A leucine at the very end of the target sequence marked one edge of the binding site on a CdiI immunity protein domain-containing protein from Lacticaseibacillus. The site combined this tail with a helical surface bearing several aspartates.

Target sequence: MMATIDQLSQEAQQTALENFIAFYTAHYHADGMDVLSQLDQSGHVADINQYLLDNRSLTAEDVKNGLLTQRRGNLIGLIQALNISFNANGIPDTPWETWLQNIVADLPQGL

Starting nanobody (VHH): EVQLVESGGGLVKPGGSLRLSCAASGFSVRSYGMAWFRQAPGKEREFVSAISLSGRTYYADSVKGRFTISRDNAKNSLYLQMNSLRAEDTAVYYCARVLLYKGRRLVVWPLYWGQGTLVTVSS

Modelled complex:
Amino acid sequence: MMATIDQLSQEAQQTALENFIAFYTAHYHADGMDVLSQLDQSGHVADINQYLLDNRSLTAEDVKNGLLTQRRGNLIGLIQALNISFNANGIPDTPWETWLQNIVADLPQGL
Amino acid sequence: EVQLVESGGGLVKPGGSLRLSCAASGFSVRSYGMAWFRQAPGKEREFVSAISLSGRTYYADSVKGRFTISRDNAKNSLYLQMNSLRAEDTAVYYCARVLLYKGRRLVVWPLYWGQGTLVTVSS
Repeated sequence: MMATIDQLSQEAQQTALENFIAFYTAHYHADGMDVLSQLDQSGHVADINQYLLDNRSLTAEDVKNGLLTQRRGNLIGLIQALNISFNANGIPDTPWETWLQNIVADLPQGL
Repeated sequence: EVQLVESGGGLVKPGGSLRLSCAASGFSVRSYGMAWFRQAPGKEREFVSAISLSGRTYYADSVKGRFTISRDNAKNSLYLQMNSLRAEDTAVYYCARVLLYKGRRLVVWPLYWGQGTLVTVSS
């Protein structure tokens, strides 16, 4: 029942990507996505962050559409590196906010 | 292979300035959180400063207003400009690639370290 991002139907993949973009951009400006670079050895986080920085004056809708058209490969590659499973509707096994909090909860208390 | 090589340490008088450099190889400094830590003799290694992927900077209270972190993507290097140096700044300074997360508080967890460069602030 659970699938990887590349196994989803076209419609489910679009849903998954749009939801991921909403999650990502909500956390990007507060440095909430840097932690994902530990799982992303192909530099997808850096490429997505560069796009967001270069296009910081665009509306949320224009940023979403630009990511979907110009950084789709980075989005898919990052989600694959994060090893996320989805149901048939493109909804992740763990909600993105919960998933992030689980990652954060496992961080060392080094400061 | 990830490598970090610090340089620029030395002896400096109180009130003086130094600029530390960290040459990175095996990755792009733009792509990861980067930080400086320091360790004085007999003490634990402590956080000095960090810079996020988006370029936001963070500083320990003890160095705010005196130290400035920056990076140069063309040289793949991280820098720490240290001004108004005090005796308590004497330490080995380490460059690090870090996990960085800013929630209610800042988490900076080093994953890779350099060898360190000694800074001595003394008359």

All structures were predicted and all changes in binding were computed from them, not measured. Numbering is sequential along each chain rather than by an antibody scheme. Every substitution was made in the binder, and each variant was compared with its parent, the best design up to that point.

## L53I in CDR2

L53I increased predicted affinity and was carried forward. Both residues packed against target Asp34, Val45 and Ala46 and made a backbone hydrogen bond to Asp34. Binder Ser54 switched its hydrogen bond from target Asp31 to Asn49. The branching of isoleucine may have suited this patch better.

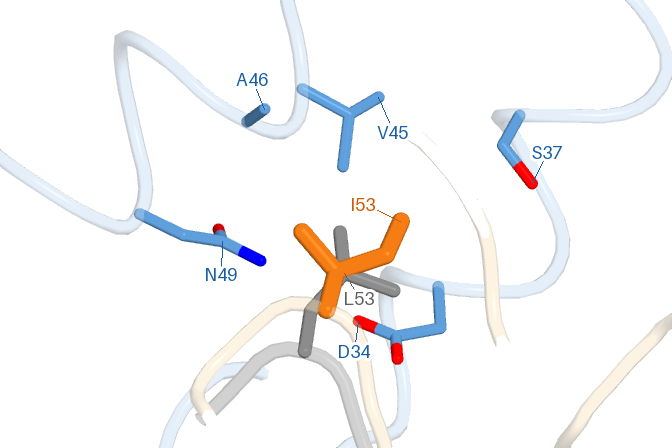
L53I is shown with the old side chain in gray, the new one in orange, and target residues, including Asp34, Val45 and Ala46, in blue. Dashes in these pictures mark polar contacts in a single prediction; the description keeps to bonds found in a majority of the models.

## V107R in CDR3

The V107R variant ranked higher and became the parent. Valine had no consistent target contact, whereas arginine grazed target Val104 and Leu111. Binder Trp109 gained a hydrogen bond to the backbone of target Pro108, although binder Arg56 lost its salt bridge to target Asp31. The benefit may have been indirect.

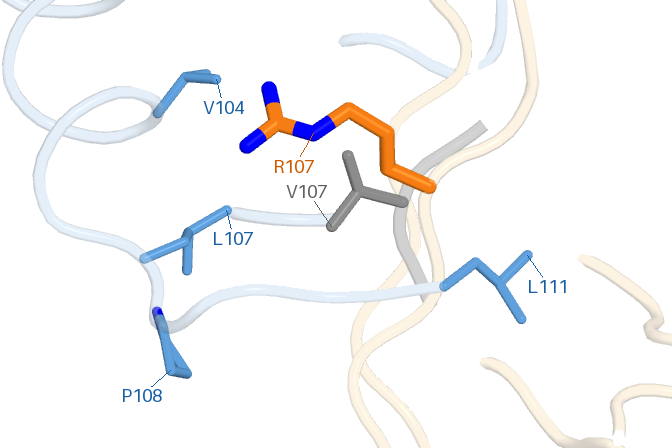
V107R is shown with target Val104, Leu107, Pro108 and Leu111.

## S31P in CDR1

S31P weakened the modelled interaction. Like serine, proline only brushed target Ser37, Gly43 and Ala46. Binder Arg56 regained its salt bridge, but binder Tyr32 stopped packing against target Ser37, perhaps because proline constrained the loop.

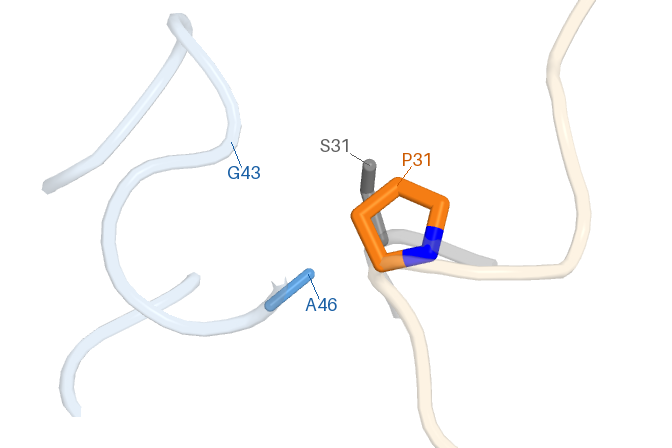
S31P is shown with target Gly43 and Ala46.

## Y101R in CDR3

Y101R was expected to enhance affinity and was retained. Arginine kept tyrosine's packing against target Val35 and Val104 and replaced its packing against target Gly32 with a hydrogen bond to that residue's backbone. Binder Tyr32 gained a hydrogen bond to the backbone of target Asp40, and binder Arg56 recovered its salt bridge. A long, cationic side chain plausibly suited a nonpolar patch with acidic neighbours.

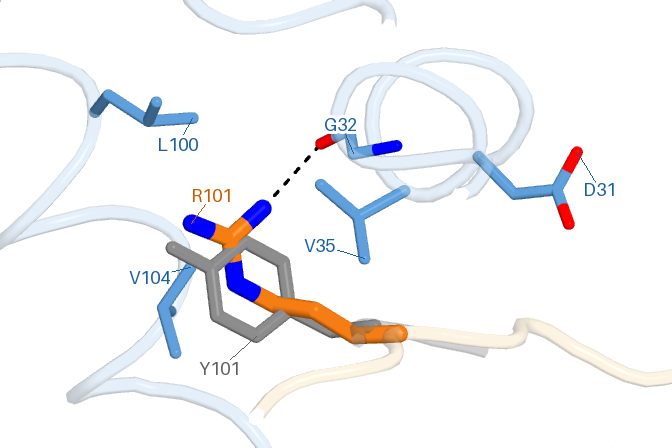
Y101R is shown with target Asp31, Gly32, Val35 and Val104.

## I53R in CDR2

With I53R, predicted affinity decreased sharply. Isoleucine had rested against target Asp34 and Ala46, but the variant could not be placed reliably on the target. Arginine may have been too long and polar here, although no contacts were available to support this.

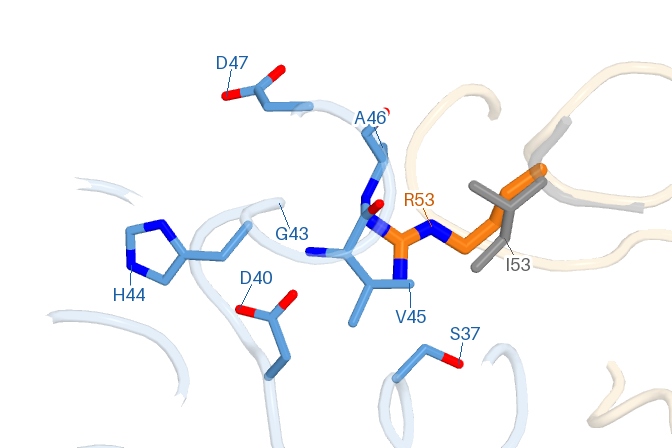
I53R, laid onto the parent's pose, is shown with target Ser37, Val45, Ala46 and Asp47.

## L100F in CDR3

L100F ranked far lower than the parent. Leucine had lightly touched target Asp31, Asp34 and Val35, while phenylalanine packed against Asp34. Binder Arg101 and Lys102 gained contacts with target Asp31, but binder Ser52 lost its own, and binder Ser54 lost its hydrogen bond to target Asn49. The bulkier ring may have displaced CDR2.

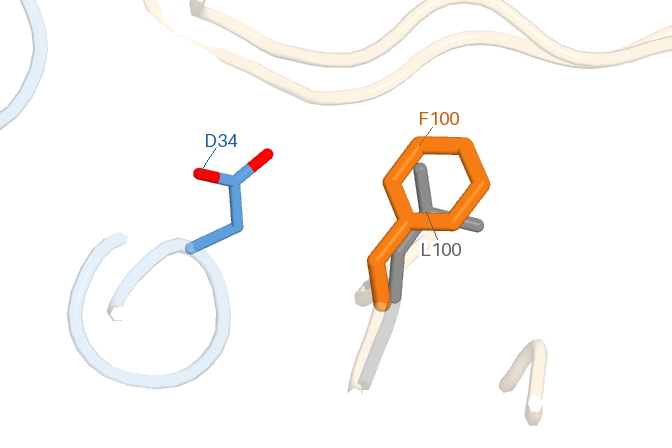
L100F is shown with target Asp34.

## P110I in CDR3

P110I was expected to reduce affinity. Proline had packed against target Leu111, and isoleucine made no lasting target contact. Among other shifts, binder Ser52 and Arg56 lost contacts with target Asp31 as binder Arg101 gained them. Proline may have helped set the shape of the loop.

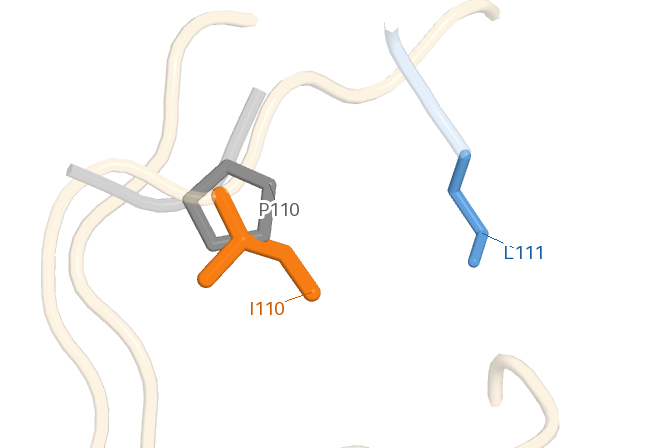
P110I is shown with target Leu111.

## P110F in CDR3

The modelled interaction became weaker with P110F. Phenylalanine preserved the packing against target Leu111, while binder Ser54 lost its hydrogen bond to target Asn49. Together, the two substitutions suggested that proline's geometry mattered beyond nonpolar contact alone.

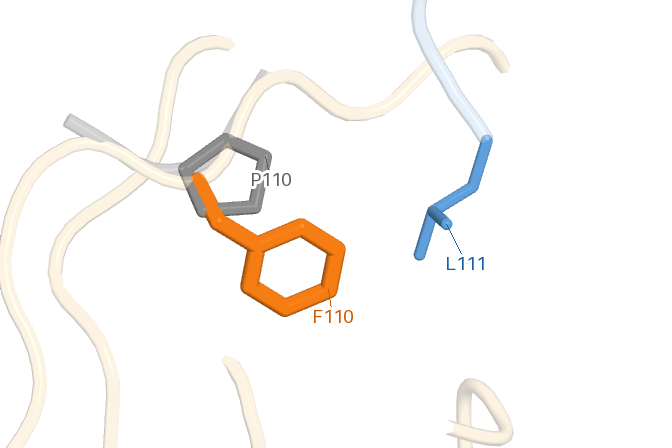
P110F is shown with target Leu111.

## S31I in CDR1

S31I strengthened the modelled interaction and was carried forward. Isoleucine packed against target Gly43 and Ala46, which serine had only skimmed. This added nonpolar contact apparently outweighed two losses: the hydrogen bond from binder Ser54 to target Asn49, and the packing of binder Arg56 against target Asp31.

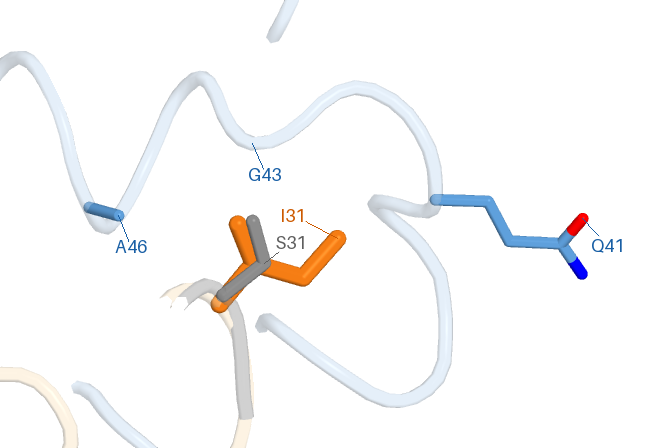
S31I is shown with target Gln41, Gly43 and Ala46.

## L111P in CDR3

L111P greatly decreased predicted affinity. The binder's Leu111 had no stable target contact, yet the variant yielded no dependable binding pose. Proline restricts the backbone and removes an amide hydrogen, so it may have distorted the base of CDR3.

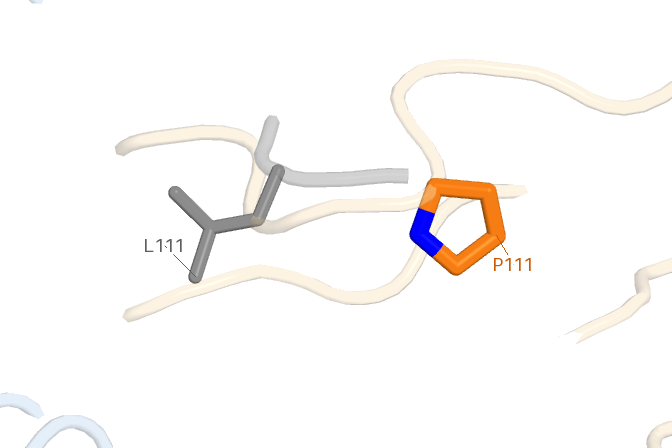
L111P is laid onto the parent's pose, with no target residue close enough to be drawn.

## S52I in CDR2

The S52I variant ranked far lower. Serine had made only marginal contact with target Asp34, whereas isoleucine packed against it, and no contacts changed elsewhere. The contacts did not explain so large an effect, though crowding a carboxylate with a nonpolar group could have been costly.

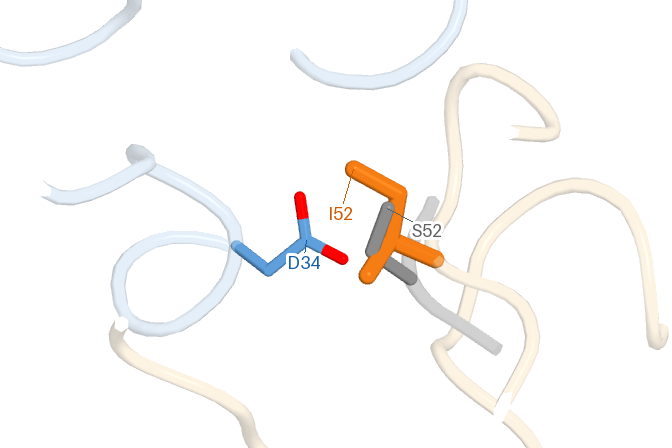
S52I is shown with target Asp34.

## R30V in CDR1

Predicted affinity decreased with R30V. Arginine had formed a salt bridge with target Asp47, while valine scarcely reached target Ala46. Binder Ser54 regained its hydrogen bond to target Asn49, but this seemingly could not make up for the lost charge pair.

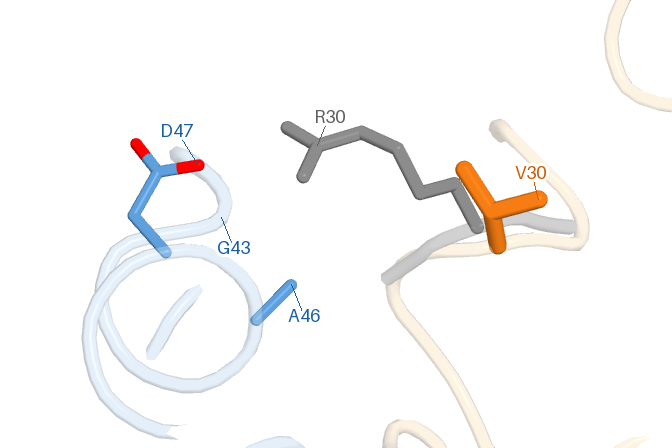
R30V is shown with target Gly43, Ala46 and Asp47.

## I53N in CDR2

I53N made the modelled interaction much weaker. Asparagine kept the backbone hydrogen bond to target Asp34 and the packing against Ala46, and added a hydrogen bond to target Asn49. Binder Ser54, Arg56 and Lys102 also gained contacts. However, packing against target Asp34 and Val45 disappeared, suggesting that nonpolar fit mattered more here than extra hydrogen bonds.

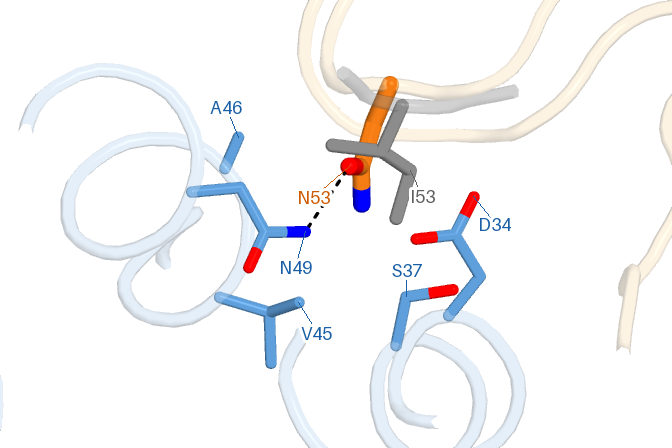
I53N is shown with target Asp34, Val45, Ala46 and Asn49.

## V108I in CDR3

V108I left predicted affinity essentially unchanged and was not retained. Both residues made a backbone-to-backbone hydrogen bond with target Leu111, which was presumably indifferent to one more side-chain carbon.

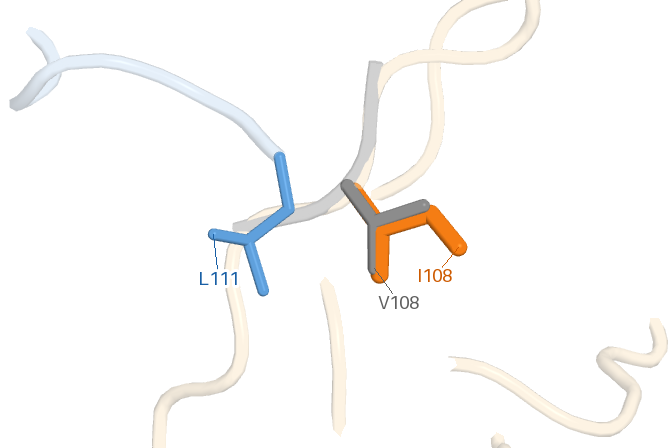
V108I is shown with target Leu111.

## R56I in CDR2

R56I ranked about level with the parent, which was kept. Arginine's hydrogen bond to the backbone of target Tyr28 was lost, and isoleucine formed no persistent contact in its place. That bond therefore appeared to contribute little.

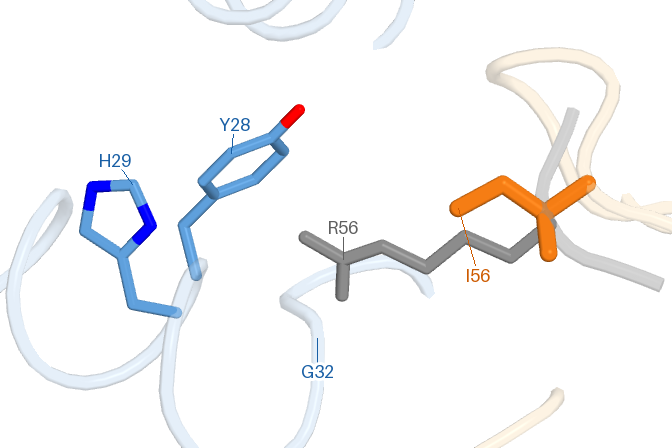
R56I is shown with target Tyr28, His29 and Gly32.

## W109I in CDR3

W109I was expected to reduce affinity. Tryptophan had packed against target Leu107, Pro108 and Gly110 and hydrogen-bonded to the Pro108 backbone. Isoleucine kept only the packing against the first two. The broad indole ring, with its hydrogen-bond donor, probably matched the target's tail better.

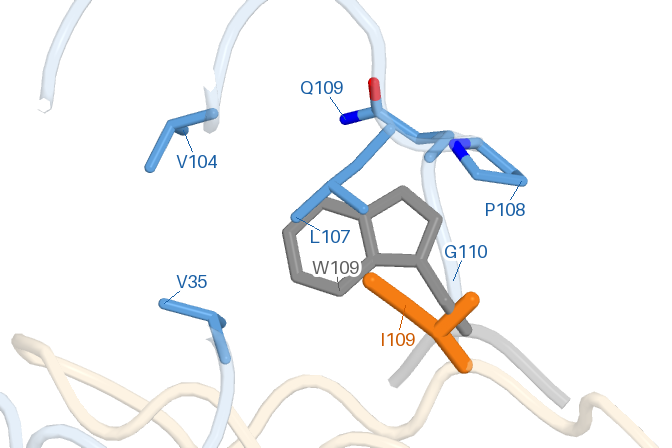
W109I is shown with target Leu107, Pro108 and Gly110.

## Final design and the preferences of the target

The best design carried L53I+V107R+Y101R+S31I. It ranked far higher than the starting nanobody, and its interface was predicted with confidence.

Final sequence: EVQLVESGGGLVKPGGSLRLSCAASGFSVRIYGMAWFRQAPGKEREFVSAISISGRTYYADSVKGRFTISRDNAKNSLYLQMNSLRAEDTAVYYCARVLLRKGRRLRVWPLYWGQGTLVTVSS

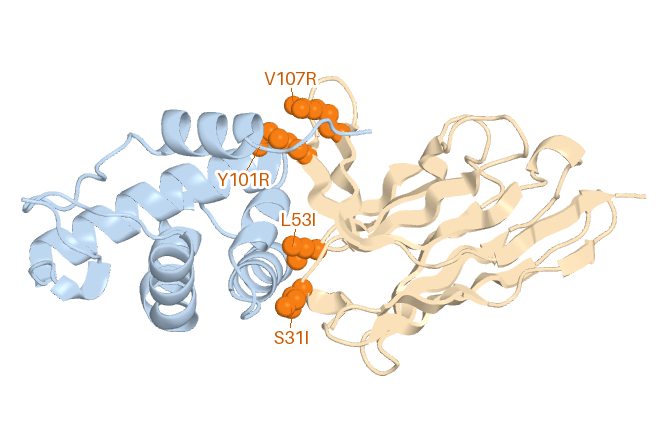
The final complex is shown with the target in pale blue, the binder in pale orange and the substituted side chains as orange spheres.

On the helical surface, the predictions favored branched nonpolar side chains flanked by positive charges. Binder Ile31 and Ile53 covered the patch formed by target Gly43, Val45 and Ala46, while binder Arg30 paired with target Asp47. In the final complex, binder Arg101 lay against target Val35 and Val104 and formed a salt bridge with target Asp31. Along the target's tail, the predictions favored binder Trp109 and Pro110, with arginine preferred to valine at binder position 107. Either valine or isoleucine served at position 108, where the contact ran through the backbone.

The predictions disfavored arginine or asparagine at binder position 53, greater bulk at positions 52 and 100 beside target Asp34, and new prolines at positions 31 and 111. Added contacts alone were a poor guide, since several variants gained them and still ranked far lower.